# Minibinder substitutions against a Pseudomonas immunity protein 30 domain-containing protein

Target sequence: MKFSYDLLFGLPDEKIALFCLLGAQRMEGIYDKFCKKYLDGVNANSDALRELFELLEGGGKSRLELIYNRVYSAIPDTEDYDDELADQAQCAIISTSYCISYLVEKNREMARFAVEKIFDAIDVLGEDVGMFIAAEVSWCEELINDLSAADLSDNAFVECLVVRNLGHSIPVV

Starting binder sequence: SLQEILERLDADELLALAQASGSADVIQEVIEYFERMNLGLESKMTPKHKRLYRKILEAYEEAQ

This is the structural model for those sequences.
């Protein structure tokens, strides 16, 4: 089963942005585990995601470059860690970096790369990932459908979507 | 365009294209696309992507 980027890119830019942030959110537990194990719990990824969701709810956008620099600085080099968790955490936070790049540039290649990092994170789980890939594609299609009909100024709707999204989190190694 | 083709391919398919191409110019574009998927740096690749990337580089050397 393969995800269709044509479906995603049928959405307007602001809904593509939210879709990508929700994807990065599904990987938040991966980076959280990594930072608890190696970085004394310092979690630049979760800090960035919180700020980025606030920006979509009408917060100021002047800080995107600062948020990006913090996220970029927190991307682990997997050669520093002999641990698949570091491989998965790298995927998670690189996806967040592409979410920010999409917010800045509105370049669909950035959104594509943000989403690809989700599937890269699933690949780290090893063999027999087909069920996890299928589950992710299925949720992505459901999410695109819900976003297509959405009014993003409806804060209750967006909050409900975030809660539902957490039920589809990517498994941690 | 070649860019439009590359966008439709996964990492394994990108390697297959590089190996079958025989054109250094085509393989160079595959290399550049693969690098953009990973913030322009091999250190930002998973171990799977590093293995595929290194094979794509080998294909480039053979085509020169």
């Amino acid at each position: 089963m393969k995800f269709s980027y044509d479906l995603l890119f049928g959405l307007p830019d602001e809904k593509i942005a939210l879709f990508c942030l929700l994807g990065a959110q599904r990987m938040e537990g991966i980076y959280d585990k990594f930072c608890k194990k190696y970085l004394d719990g310092v979690n630049a990824n979760s800090d960035a995601l919180r700020e980025l969701f606030e920006l979509l709810e009408g917060g100021g956008k002047s800080r995107l470059e600062l948020i990006y620099n913090r996220v970029y600085s927190a991307i682990p080099d997997t050669e520093d860690y002999d641990d698949e968790l570091a491989d998965q955490a790298q995927c998670a936070i690189i996806s967040t970096s592409y979410c920010i790049s999409y917010l800045v540039e509105k370049n669909r290649e950035m959104a594509r790369f943000a989403v690809e990092k989700i599937f890269d994170a699933i690949d780290v789980l090893g063999e027999d990932v087909g069920m996890f890939i299928a589950a992710e594609v299925s949720w992505c299609e459901e999410l695109i459908n819900d976003l297509s009909a959405a009014d993003l100024s409806d804060n209750a709707f967006v909050e409900c979507l975030v809660v539902r999204n957490l039920g589809h989190s990517i498994p941690v190694v | 365009s070649l860019q439009e083709i590359l966008e439709r391919l996964d990492a394994d398919e990108l390697l297959a294209l590089a190996q079958a191409s025989g054109s250094a110019d085509v393989i160079q574009e595959v290399i550049e696309y693969f690098e953009r998927m990973n913030l322009g740096l091999e250190s930002k690749m998973t171990p799977k992507h590093k293995r595929l990337y290194r094979k794509i580089l080998e294909a480039y050397e053979e085509a020169q």

The site on the target, an immunity protein 30 domain-containing protein from Pseudomonas, was mostly helical. It included nonpolar residues (Y72, I75, I94, Y98, F113), an acidic stretch from D77 to D87, and a charged face running from E109 to D123. The 64-residue binder met it mainly with helices 1, 3 and 4 and the loop joining the last two.

All structures were computed, and every gain, loss or preservation of binding was a prediction rather than a measurement. Substitutions always refer to the binder, and each variant was made from, and compared with, the best design so far.

## The connecting loop and helices 2 and 3

K44→E/T46→D was predicted to be strongly deleterious. In the binder's loop, K44 had rested against target I75, while T46 grazed target D87, Q90 and C91. The variant could not be placed reliably on the target. Adding carboxylates beside an acidic surface may have caused repulsion, though the two substitutions could not be separated.

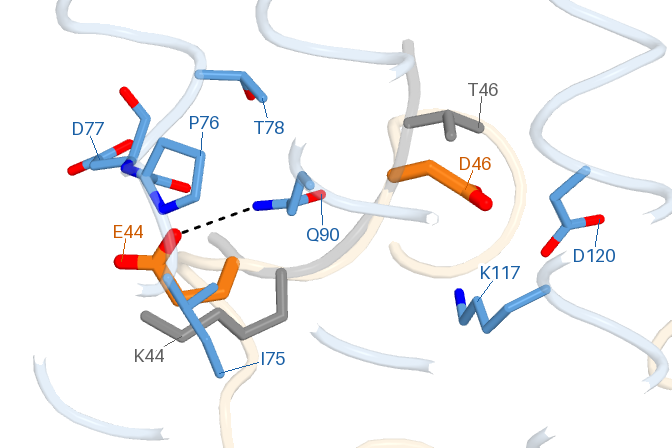
K44→E/T46→D near target I75, D77, T78 and Q90, with old side chains gray, new ones orange and target residues blue. Each close-up shows one of several predicted models, with close polar atoms joined by dashes; a bond that most other predictions lack is treated as absent in the text.

E13→Q/Y33→S ranked far lower than the starting design. E13, in helix 2, had formed a salt bridge with target K2, and Y33, in helix 3, had lain against target F113. Glutamine lacks the charge and serine the ring, so either loss could have contributed. No dependable model of the complex emerged.

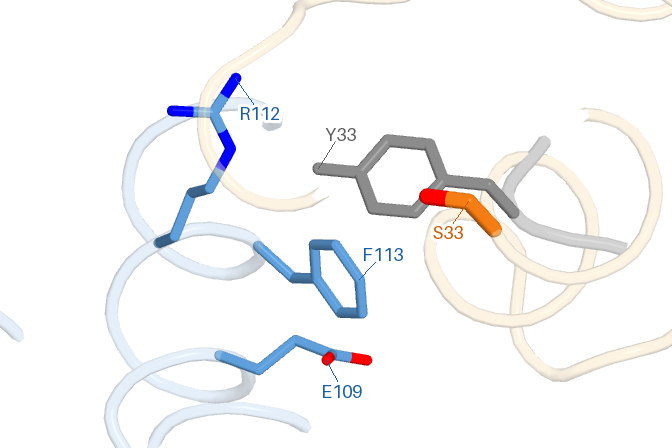
Y33→S with target E109, R112 and F113.

For M45→R, the predicted effect was strongly negative. This loop methionine had only brushed target T78 and Q90, yet with arginine the binding mode became uncertain. Such light contacts did not explain the result.

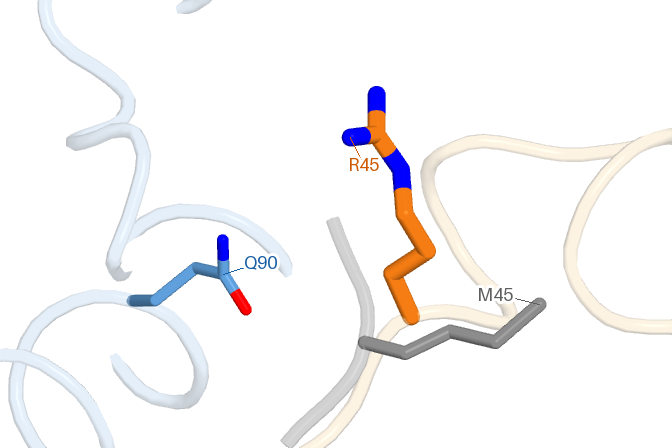
M45→R beside target Q90.

## Helix 3 and the surface around target F113

M37→R/L41→F was predicted to boost binding greatly and became the best design so far. M37 had contacted target F113. R37 kept that contact, extended along target E116, and formed salt bridges with target E116 and D120. Arginine plausibly suited this spot because its hydrocarbon stem can cover a ring while its charged tip reaches nearby acids.

In the loop, F41 only skimmed target Y72, as leucine had. Elsewhere, binder Y33 gained a hydrogen bond to target E116, and binder H49 settled against target D120. The contacts pointed toward R37, but neither substitution was tested alone. Both were carried forward.

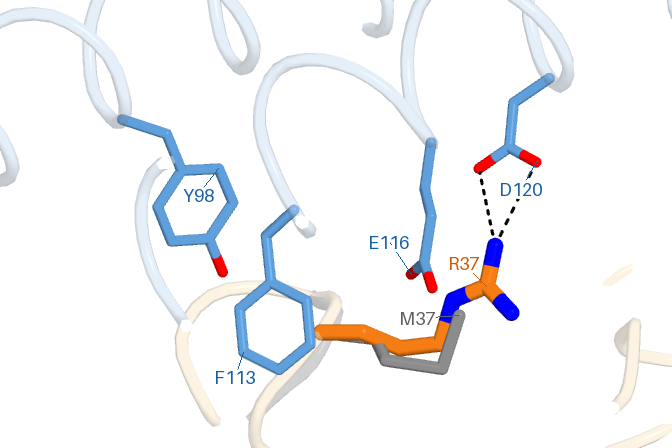
M37→R among target Y98, F113, E116 and D120.

Y33→L ranked lower than this new best. Leucine still met target F113 but had no hydroxyl to bond with target E116. The salt bridges from binder E7 to target R112 and from binder R37 to target D120 also disappeared, suggesting that tyrosine helped hold its neighbours in register.

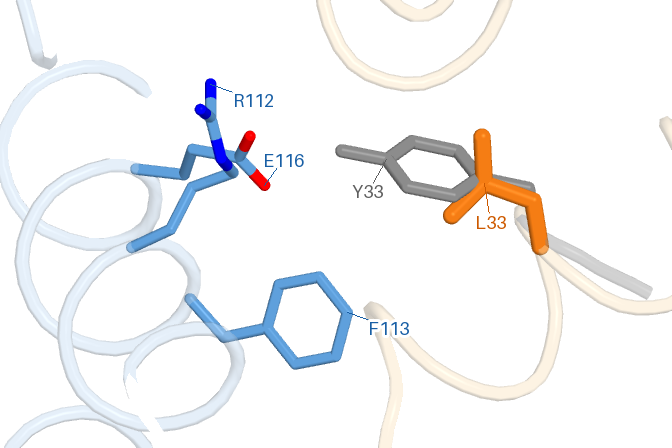
Y33→L with target R112, F113 and E116.

## The end of helix 3 and the loop beyond it

L39→Y was predicted to be highly damaging. L39, in the loop, had nestled among target Y72, I94 and Y98, with its backbone hydrogen-bonded to Y98. Tyrosine touched the same residues and bonded to target S97, but the backbone bond was lost. Binder K44, T46 and P47 also lost contacts with target Y72, Q90 and T78, respectively. The larger ring probably displaced the loop.

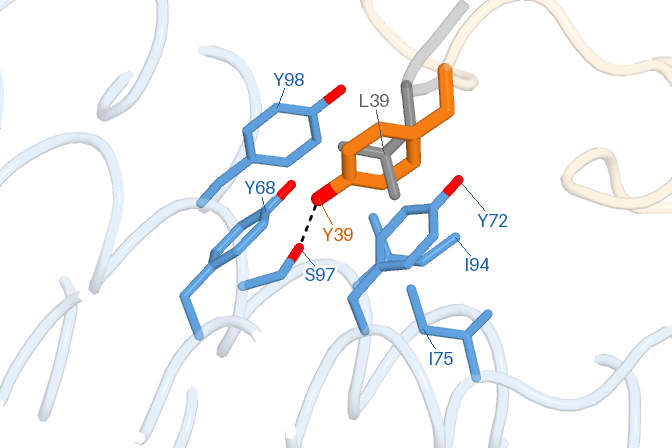
L39→Y among target Y72, I94, S97 and Y98.

R36→V/S43→G was predicted to diminish binding sharply. R36, in helix 3, had paired with target E109, leaned on target F113 and made a backbone hydrogen bond to target Y98. The backbone of S43 had bonded to target Q90. No reliable pose was found. Valine cannot form the salt bridge, and glycine may have loosened the loop, but their shares were unknown.

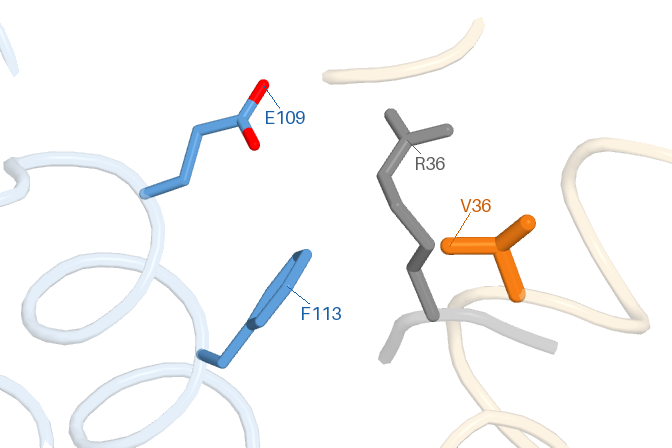
R36→V with target E109 and F113.

K44→I ranked far lower. In the best design so far, the lysine lay across target Y72 and I75, and with isoleucine the complex could not be modelled with confidence. Nonpolar character alone was evidently insufficient. Lysine's long unbranched chain, or its charge, may have mattered.

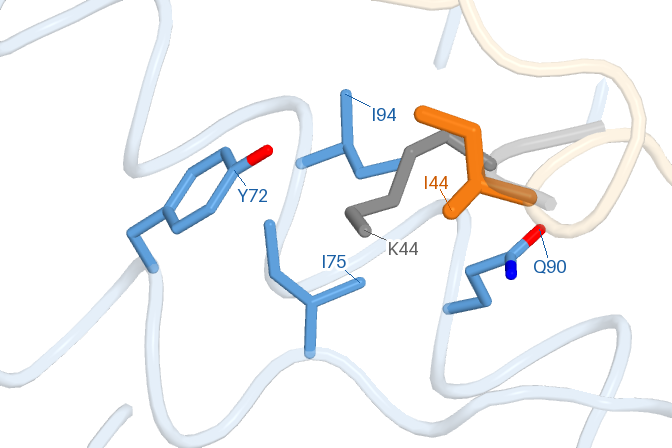
K44→I near target Y72, I75, Q90 and I94.

## Helix 3 positions 33 and 37

Y33→F/R37→P had a strongly negative predicted effect. It removed both the hydroxyl that bonded to target E116 and the charge that paired with target E116 and D120. The binder's placement became uncertain. Proline also lacks a backbone NH and may have distorted helix 3, so this variant said little about phenylalanine alone.

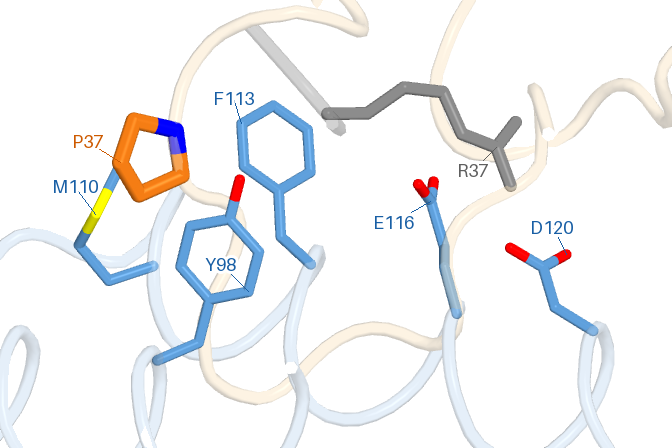
R37→P, laid onto the earlier design's pose, with target F113, E116 and D120.

Y33→L/R37→G was predicted to be severely deleterious. L33 again kept only the contact with target F113. G37 gave up all of arginine's side-chain contacts, although its backbone and that of binder N38 bonded to target Y98. Binder E7, K44 and M45 lost interactions too. The drop exceeded that for Y33→L alone, suggesting an added cost from removing R37.

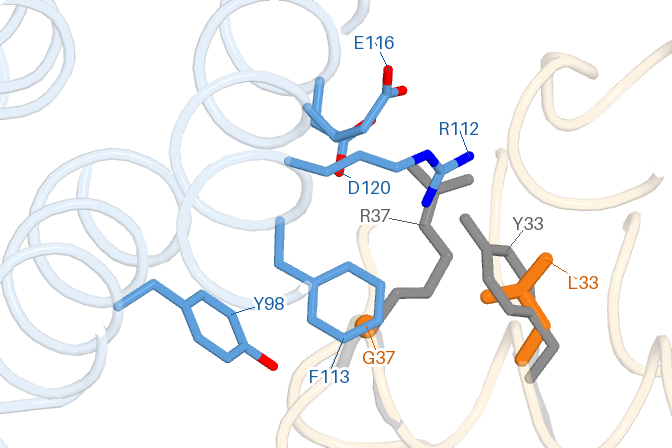
Y33→L/R37→G with target Y98, F113, E116 and D120.

## The loop and the flanking helices

M45→Y ranked far below the best design so far. M45 had contributed a backbone hydrogen bond to target T78, and the variant gave no trustworthy pose. Tyrosine could in principle make the same bond, so the contacts left the cause open. As with arginine, the replacement may have disturbed the loop's shape.

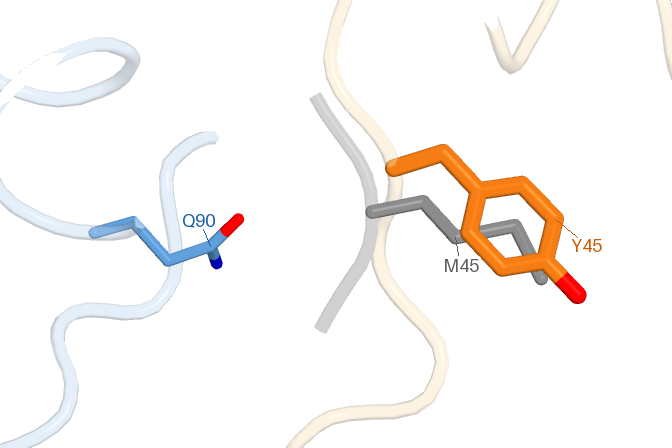
M45→Y beside target Q90.

E13→D/K44→G was predicted to be very damaging. Aspartate kept the charge but made no persistent target contact, perhaps being too short to reach target K2. G44 left target Y72 and I75 and only grazed target Q90, I94 and K117. Binder T46 also lost its backbone bond to target Q90. Either substitution could have driven the decline.

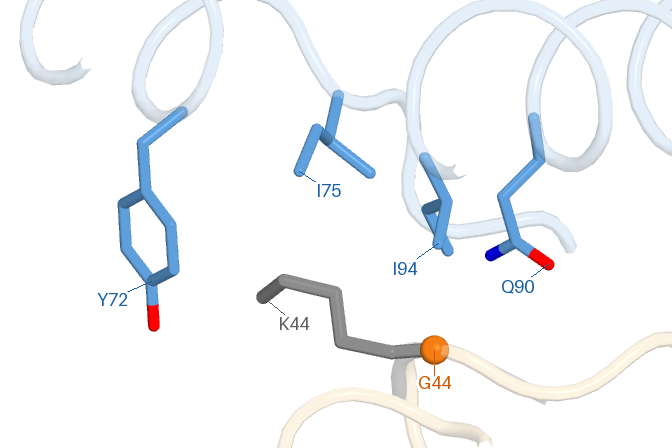
K44→G near target Y72, I75, Q90 and I94.

E7→K/R37→M was predicted to weaken binding greatly. E7, in helix 1, had formed a salt bridge with target R112 while sitting near the like charge of target E109. K7 stayed against R112 and made a backbone bond to it, but could not pair with its charge. M37, the starting residue, retained only target F113. Hydrogen bonds from binder Q3, Y33 and M45 also vanished. Removing salt bridges at both positions probably outweighed any relief of repulsion.

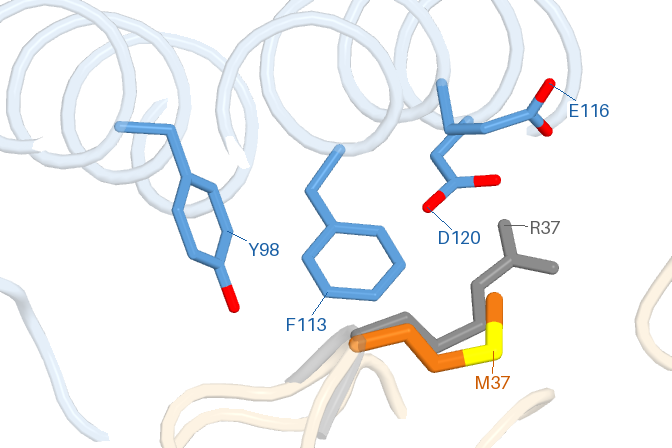
R37→M with target Y98, F113, E116 and D120.

K44→P/K48→E also ranked far lower. K44 had covered target Y72 and I75, and K48, in helix 4, had formed a salt bridge with target D123. No convincing complex was obtained. Proline may have constrained the loop, and glutamate would have set a like charge beside D123.

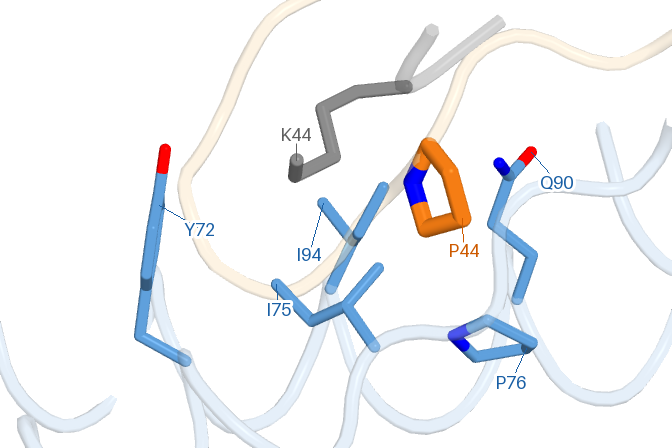
K44→P, laid onto the earlier design's pose, near target Y72, I75 and P76.

## Contacts from target K2 to the E109–D123 face

L9→A/R37→Q was predicted to be deleterious. Position 9, in the loop after helix 1, only brushed target K2 with either side chain. Q37 held on to target F113 but, being neutral, made no salt bridges. Hydrogen bonds from binder Q3 to target E109 and from binder Y33 to target E116 were lost as well. This fitted a role for positive charge at 37, though an effect of A9 could not be excluded.

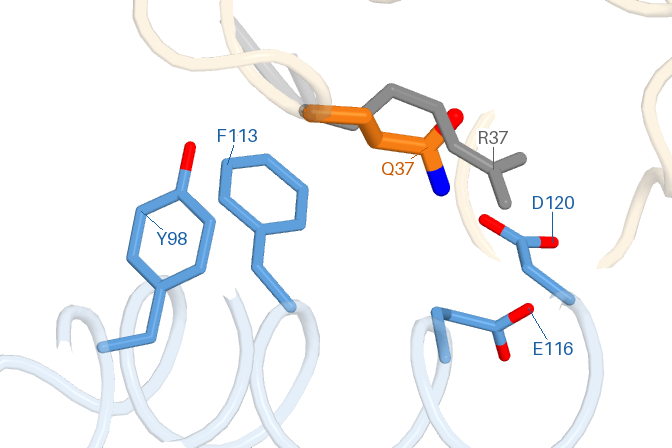
R37→Q with target Y98, F113, E116 and D120.

Y33→S, this time alone, had a large negative predicted effect. Serine kept no lasting contact with target F113 or E116. Binder Q3 lost its bond to target E109, and binder R37 its salt bridge with target D120. Since leucine had cost less, bulk against F113 seemed important, and a hydroxyl on a short side chain did not replace it.

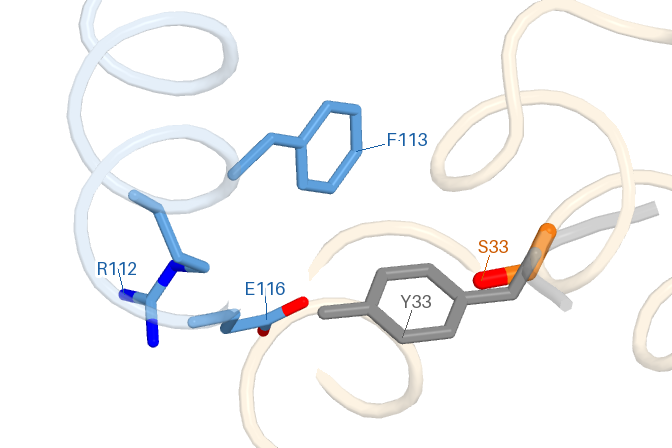
Y33→S with target R112, F113 and E116.

L9→V/K48→N ranked much lower. V9 remained at the fringe of target K2. The shorter, neutral N48 only skimmed target D123, where lysine had formed a salt bridge, and binder M45 lost its backbone bond to target T78. The missing charge pair was a plausible cause, but valine might also have altered the binder's own packing.

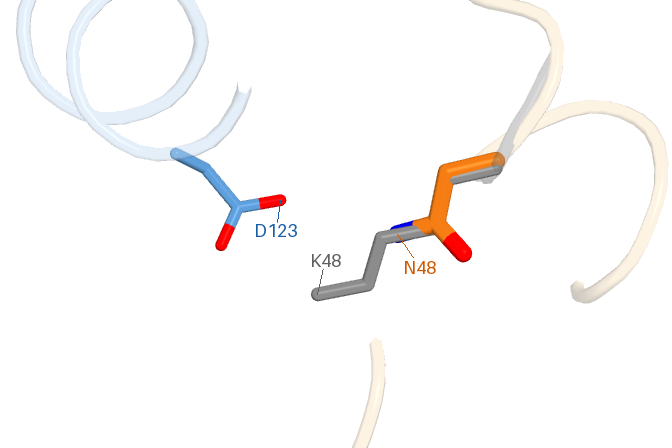
K48→N beside target D123.

## The target's nonpolar patch and acidic stretch

Y33→L/L39→F was predicted to be strongly damaging. Y33 had engaged target F113 and E116, and L39 had sat among target Y72, I94 and Y98. The variant had no well-defined pose. Y33→L alone had been milder, so phenylalanine probably added to the harm, consistent with tyrosine's apparent poor fit at 39.

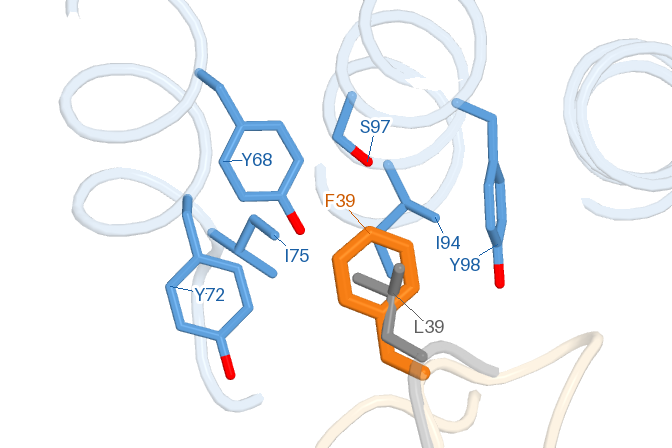
L39→F among target Y72, I94, S97 and Y98.

P47→R was predicted to be highly advantageous and was carried forward. At the start of helix 4, proline had rested against target T78 and D87. Arginine preserved both contacts, added a salt bridge and a backbone hydrogen bond to D87, and bonded to the backbone of target Y81 and D83. Binder M45 gained a backbone bond to target Q90, and binder T46 closed against target D87. A long, positive hydrogen-bond donor appeared well matched to this acidic stretch, and replacing proline also freed a backbone NH.

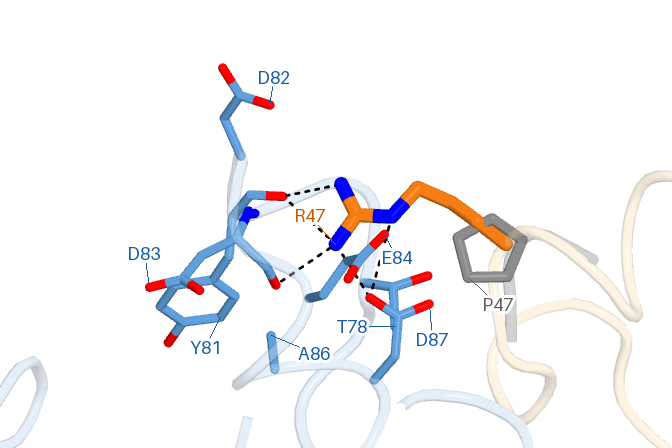
P47→R with target T78, Y81, D83 and D87.

## The complete interface

The best design overall carried M37→R/L41→F/P47→R. It ranked far higher than the starting design, and its interface was predicted with confidence.

Final binder sequence: SLQEILERLDADELLALAQASGSADVIQEVIEYFERRNLGFESKMTRKHKRLYRKILEAYEEAQ

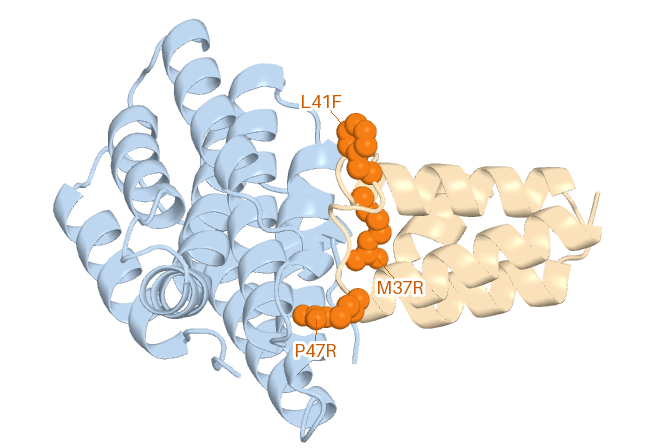
The whole final complex, with the target pale blue, the binder pale orange and the side chains that differ from the start as orange spheres.

The predictions favored long, positive binder side chains facing the target's acids: R47 at D87, R37 at E116 and D120, and probably R36 at E109 and K48 at D123. Of these, only R47 was isolated by a single substitution. Binder E7 and E13 supplied the opposite pairing with target R112 and K2, though they too were changed only in combination.

Fit mattered alongside charge. The models preferred tyrosine at binder position 33, spanning target F113 and E116, and leucine at 39, among target Y72, I94 and Y98. They also favored keeping binder K44 against target Y72 and I75, and methionine at 45. The contribution of binder F41 remained unresolved.

The predictions argued against aromatic rings at binder position 39, smaller side chains at 33, neutral residues at 37 or 48, and acids in the loop facing the target's acidic stretch. Positive charge was not favored everywhere, as M45→R showed: it ranked higher where the modelled side chain reached an acidic partner and the surrounding contacts held.